The binder, an antibody Fv, covers a surface of the single-stranded DNA-binding protein of Bacillus phage PZA that comprises a helical segment, adjacent strands and the loops around them. Every gain, loss or lack of change described here is a computational estimate, as is every structure; none is measured.

Target sequence: MENTNIVKATFDTETLEGQIKIFNAQTGGGQSFKNLPDGTIIEATAIAQYKQVSDTYGDAKEETVTTIFAADGSLYSAISKTVAEAASDLIDLVTRHKLETFKVKVVQGTSSKGNVFFSLQLSL

Starting Fv, numbered sequentially along each chain: VH: QVQLVQSGAEVKKPGASVKVSCKASGYTFTNTLINWMRQAPGQGLEWMGWIPPSLGLTTYADKFQGRVTFTLDTSISTAYMELSRLRSDDTAVYYCARSHVDRGLRPLDYWGQGTLVTVSS VL: DVVMTQSPLSLPVTLGQPASISCRSSQSLEQFNDYNYLHWYLQKPGQSPQLLIYLASKRASGVPDRFSGSGSGTDFTLKISRVEAEDVGVYYCMQSLNGLYTFGQGTKLEIK

Predicted starting complex, target first:
């Protein structure tokens, strides 16, 4: 199965192991980390971003999915732009420093307009 | 037009094997999963598993693990389901149906016409 | 495994009257994109199942607007606003979360 919709990942997506990770994310879905308390720490081994089309029978909508692969085998996913931007930066940092495991902190904030948003930080 | 056409009805004895084919047309075969279901007479639908067009990521429902094998021939856009060590309670209509991998929808949007497999002594 | 429970299992209906079928899952079917991965199928007598409703509430192509789906989380409903003779058959809900598919037991709709 070839997936041309991968945006970025902390792992080689062309190996069998990388393709398995993406396949599992696309078919198994992840828990929403939006329901996690502010400040929750996820012990992660990988992050990936990929595109999906969420409604193929009506108005097609392409979304960027961010999936965090936890050390315990759990998947956590989100589609927000704020999470995607934070994750892109984290993927670059993790990749540059070749981190095999790392802590991701779920951050909840409030915009100047009062809207709740979610983002991610690398935690030491 | 999307179409899934299955092989014809089969009569088998207990202990034998059966292989059902499902030929796809009207879409890009390699972008989807083929799912297999069965339906015993007067009973509900039962999912047997799926096979992606590549990789060894075939998934079997626990009930059928060890007795069922899914294969593909992508050159002719055809999926196969083989069920071994048949018993009389394997008598059912067997269906193939497609779903998409790269899409979050994952309904079974097109179904084959079904293949009756009868297992009797 | 996710268990899908339909009610009623048998639904006799007078032509032209509404019908309602319930489907309950043992776990939430809501994904991180807020869609509910619950689908409805109709199997008419002697035919293959056909997709009616996907993602809890969206009608498949060619499905009449008298069919509607609703619900979220663990509780879902299929409604037919006015039953017609061609609506006879067995209705199945199916969940597609986490790659394993599970069908409800089916609801047989009959004209009384």

At the start, heavy-chain Leu33, Trp50, Pro52, Leu57 and Val101 surround Phe23 on the target's helical segment. Light-chain Phe32, in CDR-L1, rests on a second patch formed by target Gly29, Ser32, Val65, Ser77, Ala78 and Ile79.

The first variant carries heavy-chain R103T, replacing a CDR-H3 arginine that lies against target Thr56. It ranks about level with the start and is not kept. Threonine retains that contact and forms a backbone hydrogen bond with target Ser54, perhaps offsetting one lost between heavy-chain Gly104 and target Val53.

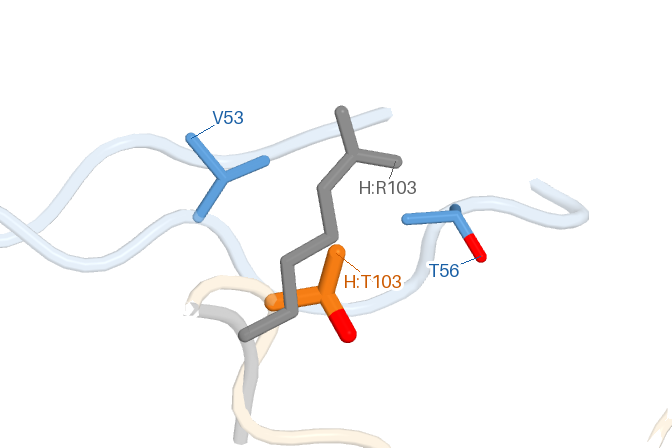
Heavy-chain R103T with target Val53 and Thr56 (old side chain gray, new orange, target blue). Dashes in these pictures mark polar contacts in a single prediction; only those that persist from model to model count as bonds in the text.

Heavy-chain P52S, D102R and R103S come with light-chain G99V. The old residues respectively touch target Phe23, graze the target, touch its Thr56 and bond to its Thr27 backbone. The ranking hardly moves, and the start is retained. In a shifted pose, heavy-chain Arg102 and Ser103 hydrogen-bond to target Asn3 and Glu2, but lost helix packing may cancel any benefit.

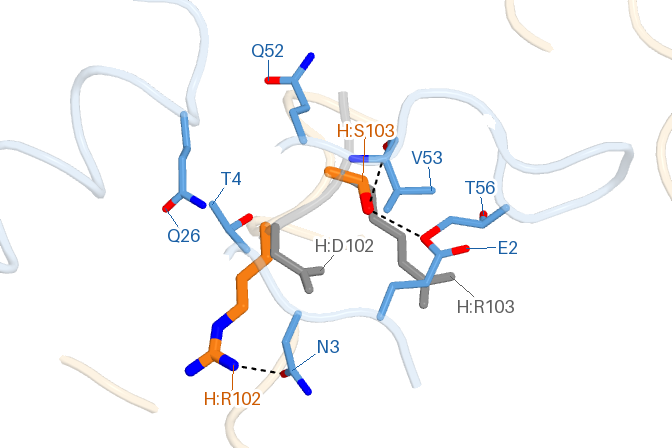
Heavy-chain D102R and R103S with target Glu2, Asn3, Thr4 and Val53.

Heavy-chain L33F and V101I alter two neighbours of target Phe23, while light-chain F32S and Y35R replace the rings on the second patch and on target Ser54. This variant ranks far lower and is discarded. Its pose is too uncertain to interpret; losing aromatic packing is plausible, but no single substitution can be blamed.

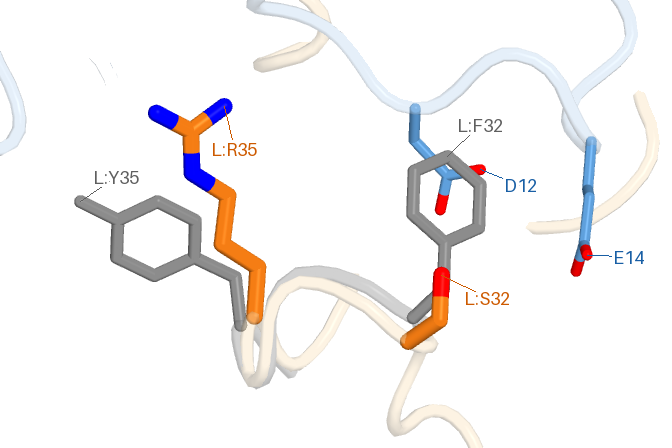
Light-chain F32S and Y35R with target Asp12 and Glu14, the old binder overlaid on the new pose.

Heavy-chain P52N changes the CDR-H2 proline on target Phe23, and heavy-chain L105I the CDR-H3 leucine along target Ser54, Asp55 and Thr56. Ranking slightly higher, the pair becomes the best design so far. Asparagine keeps the proline's contact and heavy-chain Leu55 reaches target Ile20, but isoleucine only skims the target, so the source of the gain is unclear.

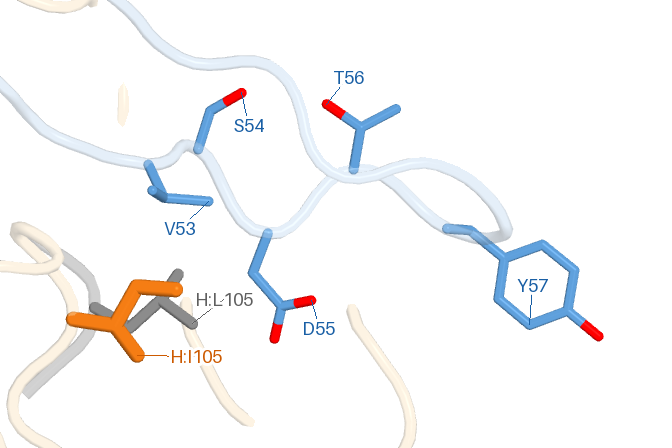
Heavy-chain L105I with target Val53 through Tyr57.

On this background, heavy-chain R103T replaces an arginine now resting on target Val53. The rank is essentially unchanged, so arginine stays. Threonine preserves the packing and adds a backbone-mediated hydrogen bond with target Gln52, suggesting that positive charge is dispensable here.

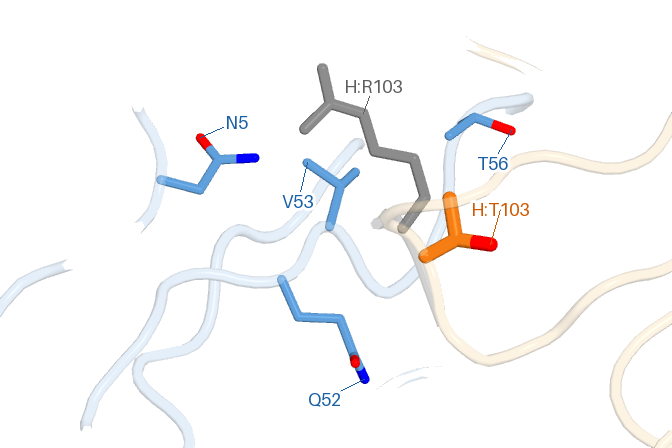
Heavy-chain R103T with target Asn5, Gln52, Val53 and Thr56.

Heavy-chain N52P, R103T and R106K change residues touching target Phe23, Val53 and Thr27 respectively, and light-chain N98Q changes one that brushes target Gly28. Together they rank about the same and are not adopted. The threonine and lysine both bond to the backbone of target Val53, possibly balancing heavy-chain Leu33's departure from target Phe23.

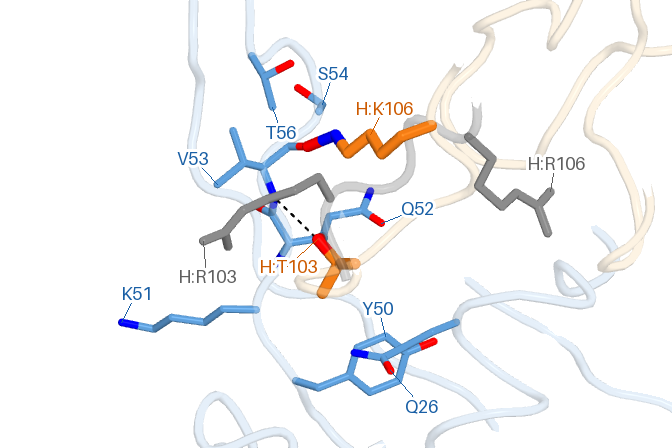
Heavy-chain R103T and R106K with target Gln26, Lys51, Gln52 and Val53.

Heavy-chain T30Y, at a contact with target Met1, joins light-chain F32T, D34W and K58R, at contacts with the second patch, target Lys34 and target Asp55. The result ranks far lower and is dropped. No reliable pose emerges. Both steep falls so far involve removing light-chain Phe32, although this variant also removes a salt-bridging aspartate.

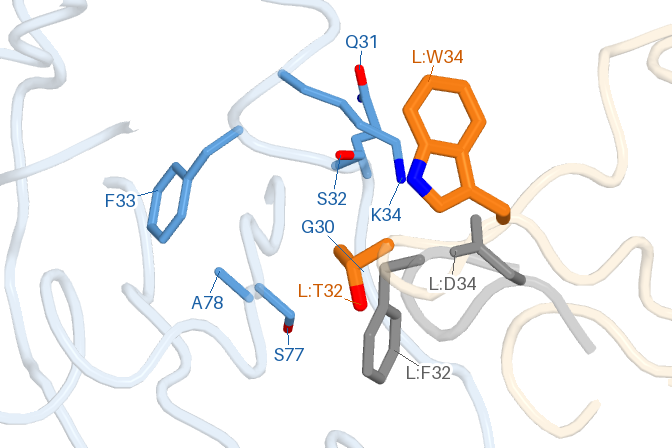
Light-chain F32T and D34W with target Ser32, Lys34, Ser77 and Ala78.

Heavy-chain T30S trims the CDR-H1 threonine on target Met1. It makes no appreciable difference to the rank and is not retained. Serine has no stable partner, which suggests that this terminal contact contributes little.

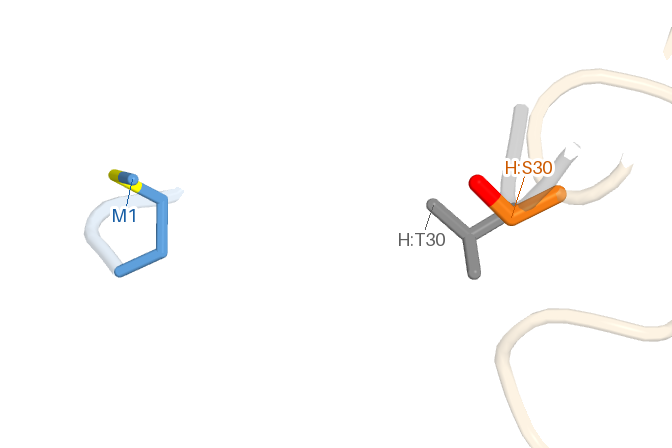
Heavy-chain T30S with target Met1.

Light-chain F32W enlarges the ring on the second patch. The variant ranks slightly lower, leaving phenylalanine in place. Tryptophan covers much the same surface, exchanging target Gly29 for Gly30 and Gln31, while heavy-chain Asn52 and Leu57 each lose a helix contact. The larger ring may nudge the Fv out of position.

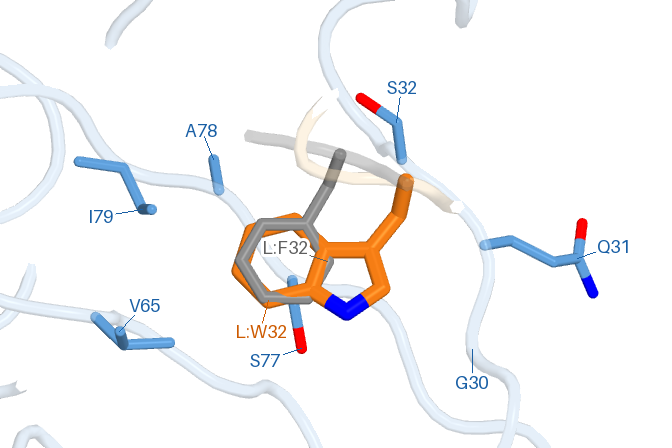
Light-chain F32W with target Ser32, Val65, Ser77, Ala78 and Ile79.

Heavy-chain T28I and F29S, at positions without stable target contacts, accompany light-chain N33D and Y35K, at positions touching target Ile79 and Ser54. This combination ranks higher and becomes the best design so far. Both contacts persist, light-chain Asp33 hydrogen-bonds to target Gln52, and light-chain Lys35 forms a salt bridge with target Glu63. These polar pairings on the strands may explain the gain, with lysine easing repulsion between the aspartate and that nearby glutamate, but neither substitution is tested alone.

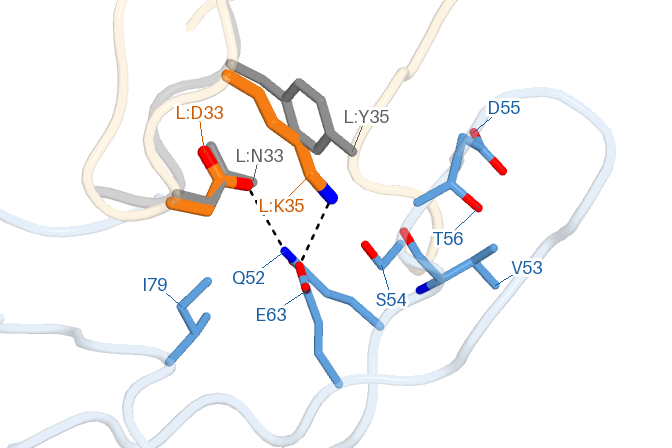
Light-chain Y35K and N33D with target Gln52, Ser54, Glu63 and Ile79.

Heavy-chain T30S and S54Q alter contacts with target Met1, heavy-chain V101N alters packing on target Phe23 and Gln26, and light-chain D34G replaces the salt-bridge partner of target Lys34. The set ranks lower and is rejected. Asparagine hydrogen-bonds to target Thr27, whereas glycine makes no lasting contact. The missing charge pair or the added polarity beside target Phe23 could be responsible.

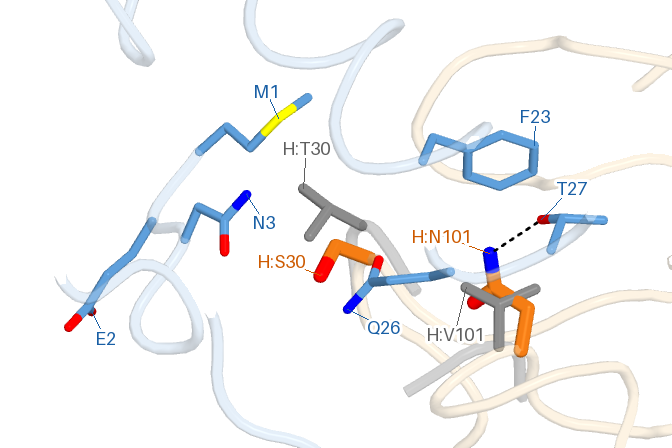
Heavy-chain V101N and T30S with target Met1, Phe23, Gln26 and Thr27.

Heavy-chain N31T and V101D replace an asparagine grazing target Asn3 and Asn5 and the same valine on the helix. The rank holds roughly steady, and neither is carried forward. Aspartate makes no stable contact, but the pose shifts and CDR-H1 gains contacts with target Glu2 and Asn3, which may compensate.

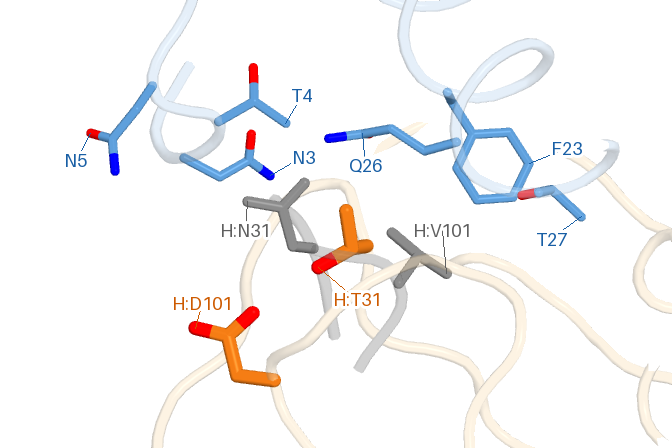
Heavy-chain N31T and V101D with target Asn3, Asn5, Phe23 and Gln26.

Heavy-chain V101N and R103T change the residues on target Phe23 and Gln26 and on target Val53. The pair ranks lower and is set aside. Asparagine stays on the helix and again bonds to target Thr27, while threonine touches target Val53 and Thr56. Because R103T alone is neutral on earlier backgrounds, suspicion falls on V101N: a hydrogen bond may not repay the cost of burying an amide.

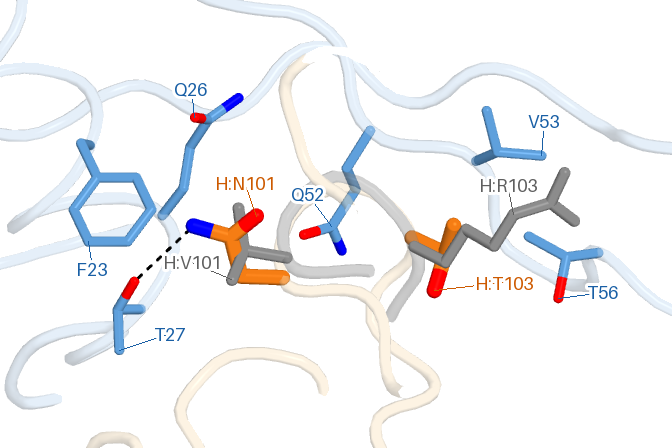
Heavy-chain R103T and V101N with target Phe23, Thr27, Val53 and Thr56.

Heavy-chain S54Q alone lengthens the CDR-H2 residue touching target Met1. It ranks alongside the best design so far, which stands. Glutamine finds no steady partner, again suggesting that the target's first residue matters little.

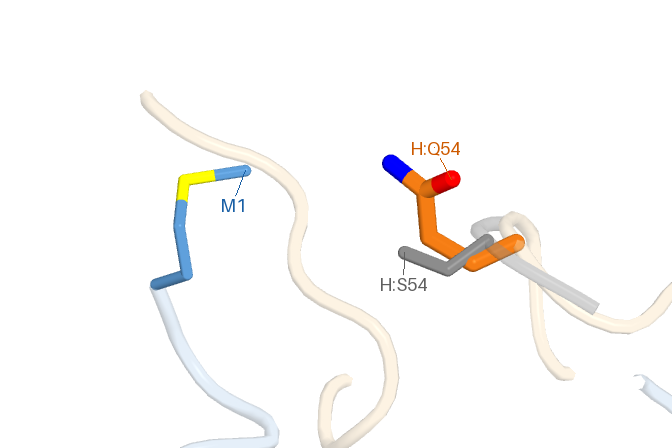
Heavy-chain S54Q with target Met1.

Heavy-chain I105Y puts an aromatic ring where isoleucine meets target Asp55. The variant ranks higher and becomes the best design so far. Tyrosine itself only brushes target Val53, Ser54 and Asp55, so its contacts do not explain the gain. The effect may be indirect, since heavy-chain Leu55 regains target Ile20 and heavy-chain Arg106 gains a hydrogen bond to target Thr27.

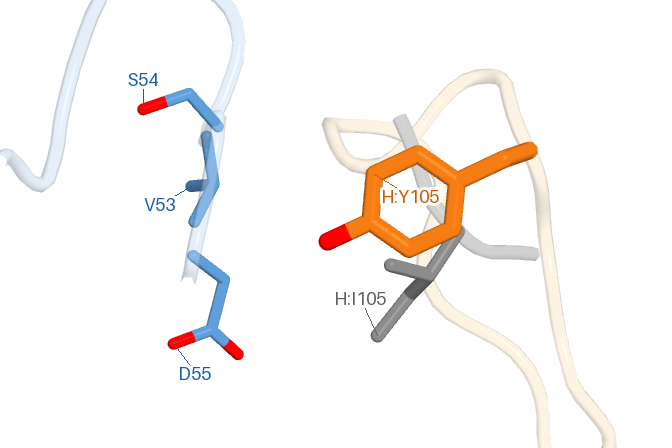
Heavy-chain I105Y with target Val53, Ser54 and Asp55.

Heavy-chain T30Y enlarges a threonine that now scarcely reaches target Glu2. A lower rank follows, and threonine stays. Tyrosine hydrogen-bonds with target Glu2 and Gln19, but the contacts just gained at target Ile20 and Thr27 disappear, suggesting that bulk here disturbs the fit on the helix.

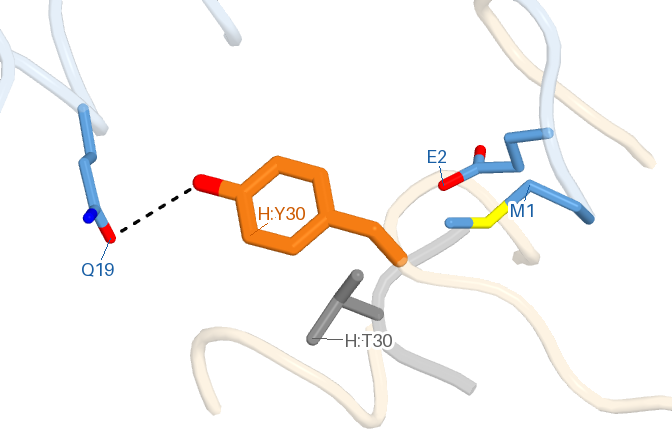
Heavy-chain T30Y with target Met1, Glu2 and Gln19.

Heavy-chain S29F restores the original phenylalanine where serine grazes target Glu2. The two designs rank about equally, and serine remains. Phenylalanine makes no persistent target contact, so F29S probably contributes little to the earlier gain.

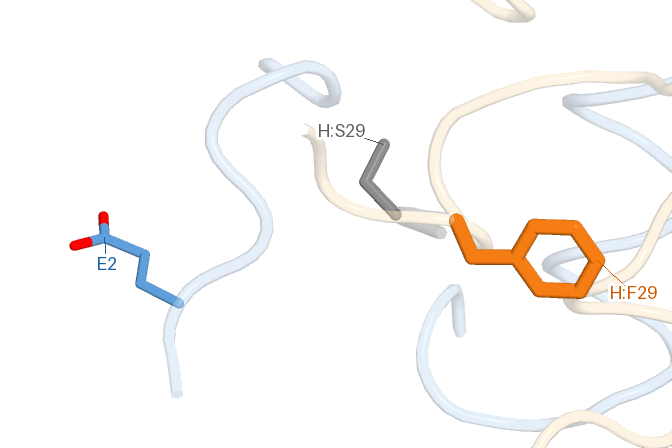
Heavy-chain S29F with target Glu2.

The overall best design carries heavy-chain T28I, F29S, P52N and L105Y with light-chain N33D and Y35K. It ranks far higher than the start, and its interface is predicted with confidence.

Final sequence: VH: QVQLVQSGAEVKKPGASVKVSCKASGYISTNTLINWMRQAPGQGLEWMGWINPSLGLTTYADKFQGRVTFTLDTSISTAYMELSRLRSDDTAVYYCARSHVDRGYRPLDYWGQGTLVTVSS VL: DVVMTQSPLSLPVTLGQPASISCRSSQSLEQFDDKNYLHWYLQKPGQSPQLLIYLASKRASGVPDRFSGSGSGTDFTLKISRVEAEDVGVYYCMQSLNGLYTFGQGTKLEIK

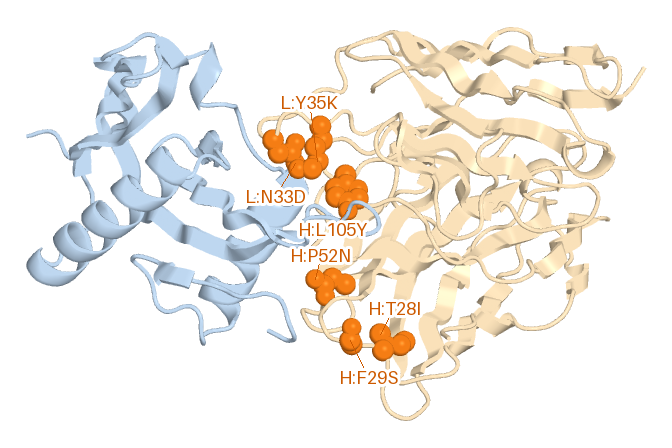
The final complex, with the target pale blue, the binder pale orange and side chains that differ from the start as orange spheres.

The predictions favor a binder that holds two patches of this target. On the helix, largely nonpolar heavy-chain side chains (Leu33, Trp50, Leu55, Leu57 and Val101) join Asn52 around target Phe23, while heavy-chain Arg106 bonds to target Thr27. On the second patch, light-chain position 32 suits phenylalanine slightly better than tryptophan. Around it, the favored arrangement is polar: light-chain Glu30 and Asp34 pair with target Lys34, light-chain Asp33 with target Gln52, and light-chain Lys35 with target Glu63. Tyrosine is preferred to isoleucine at heavy-chain position 105, for uncertain reasons, whereas position 103 tolerates a smaller, uncharged residue.

The predictions disfavor tyrosine at heavy-chain position 30 and, on evidence from combined substitutions only, asparagine at heavy-chain position 101, small polar residues at light-chain position 32 and loss of light-chain Asp34. Extra contacts with the target's amino terminus bring no predicted advantage when they come at the expense of packing on the helix.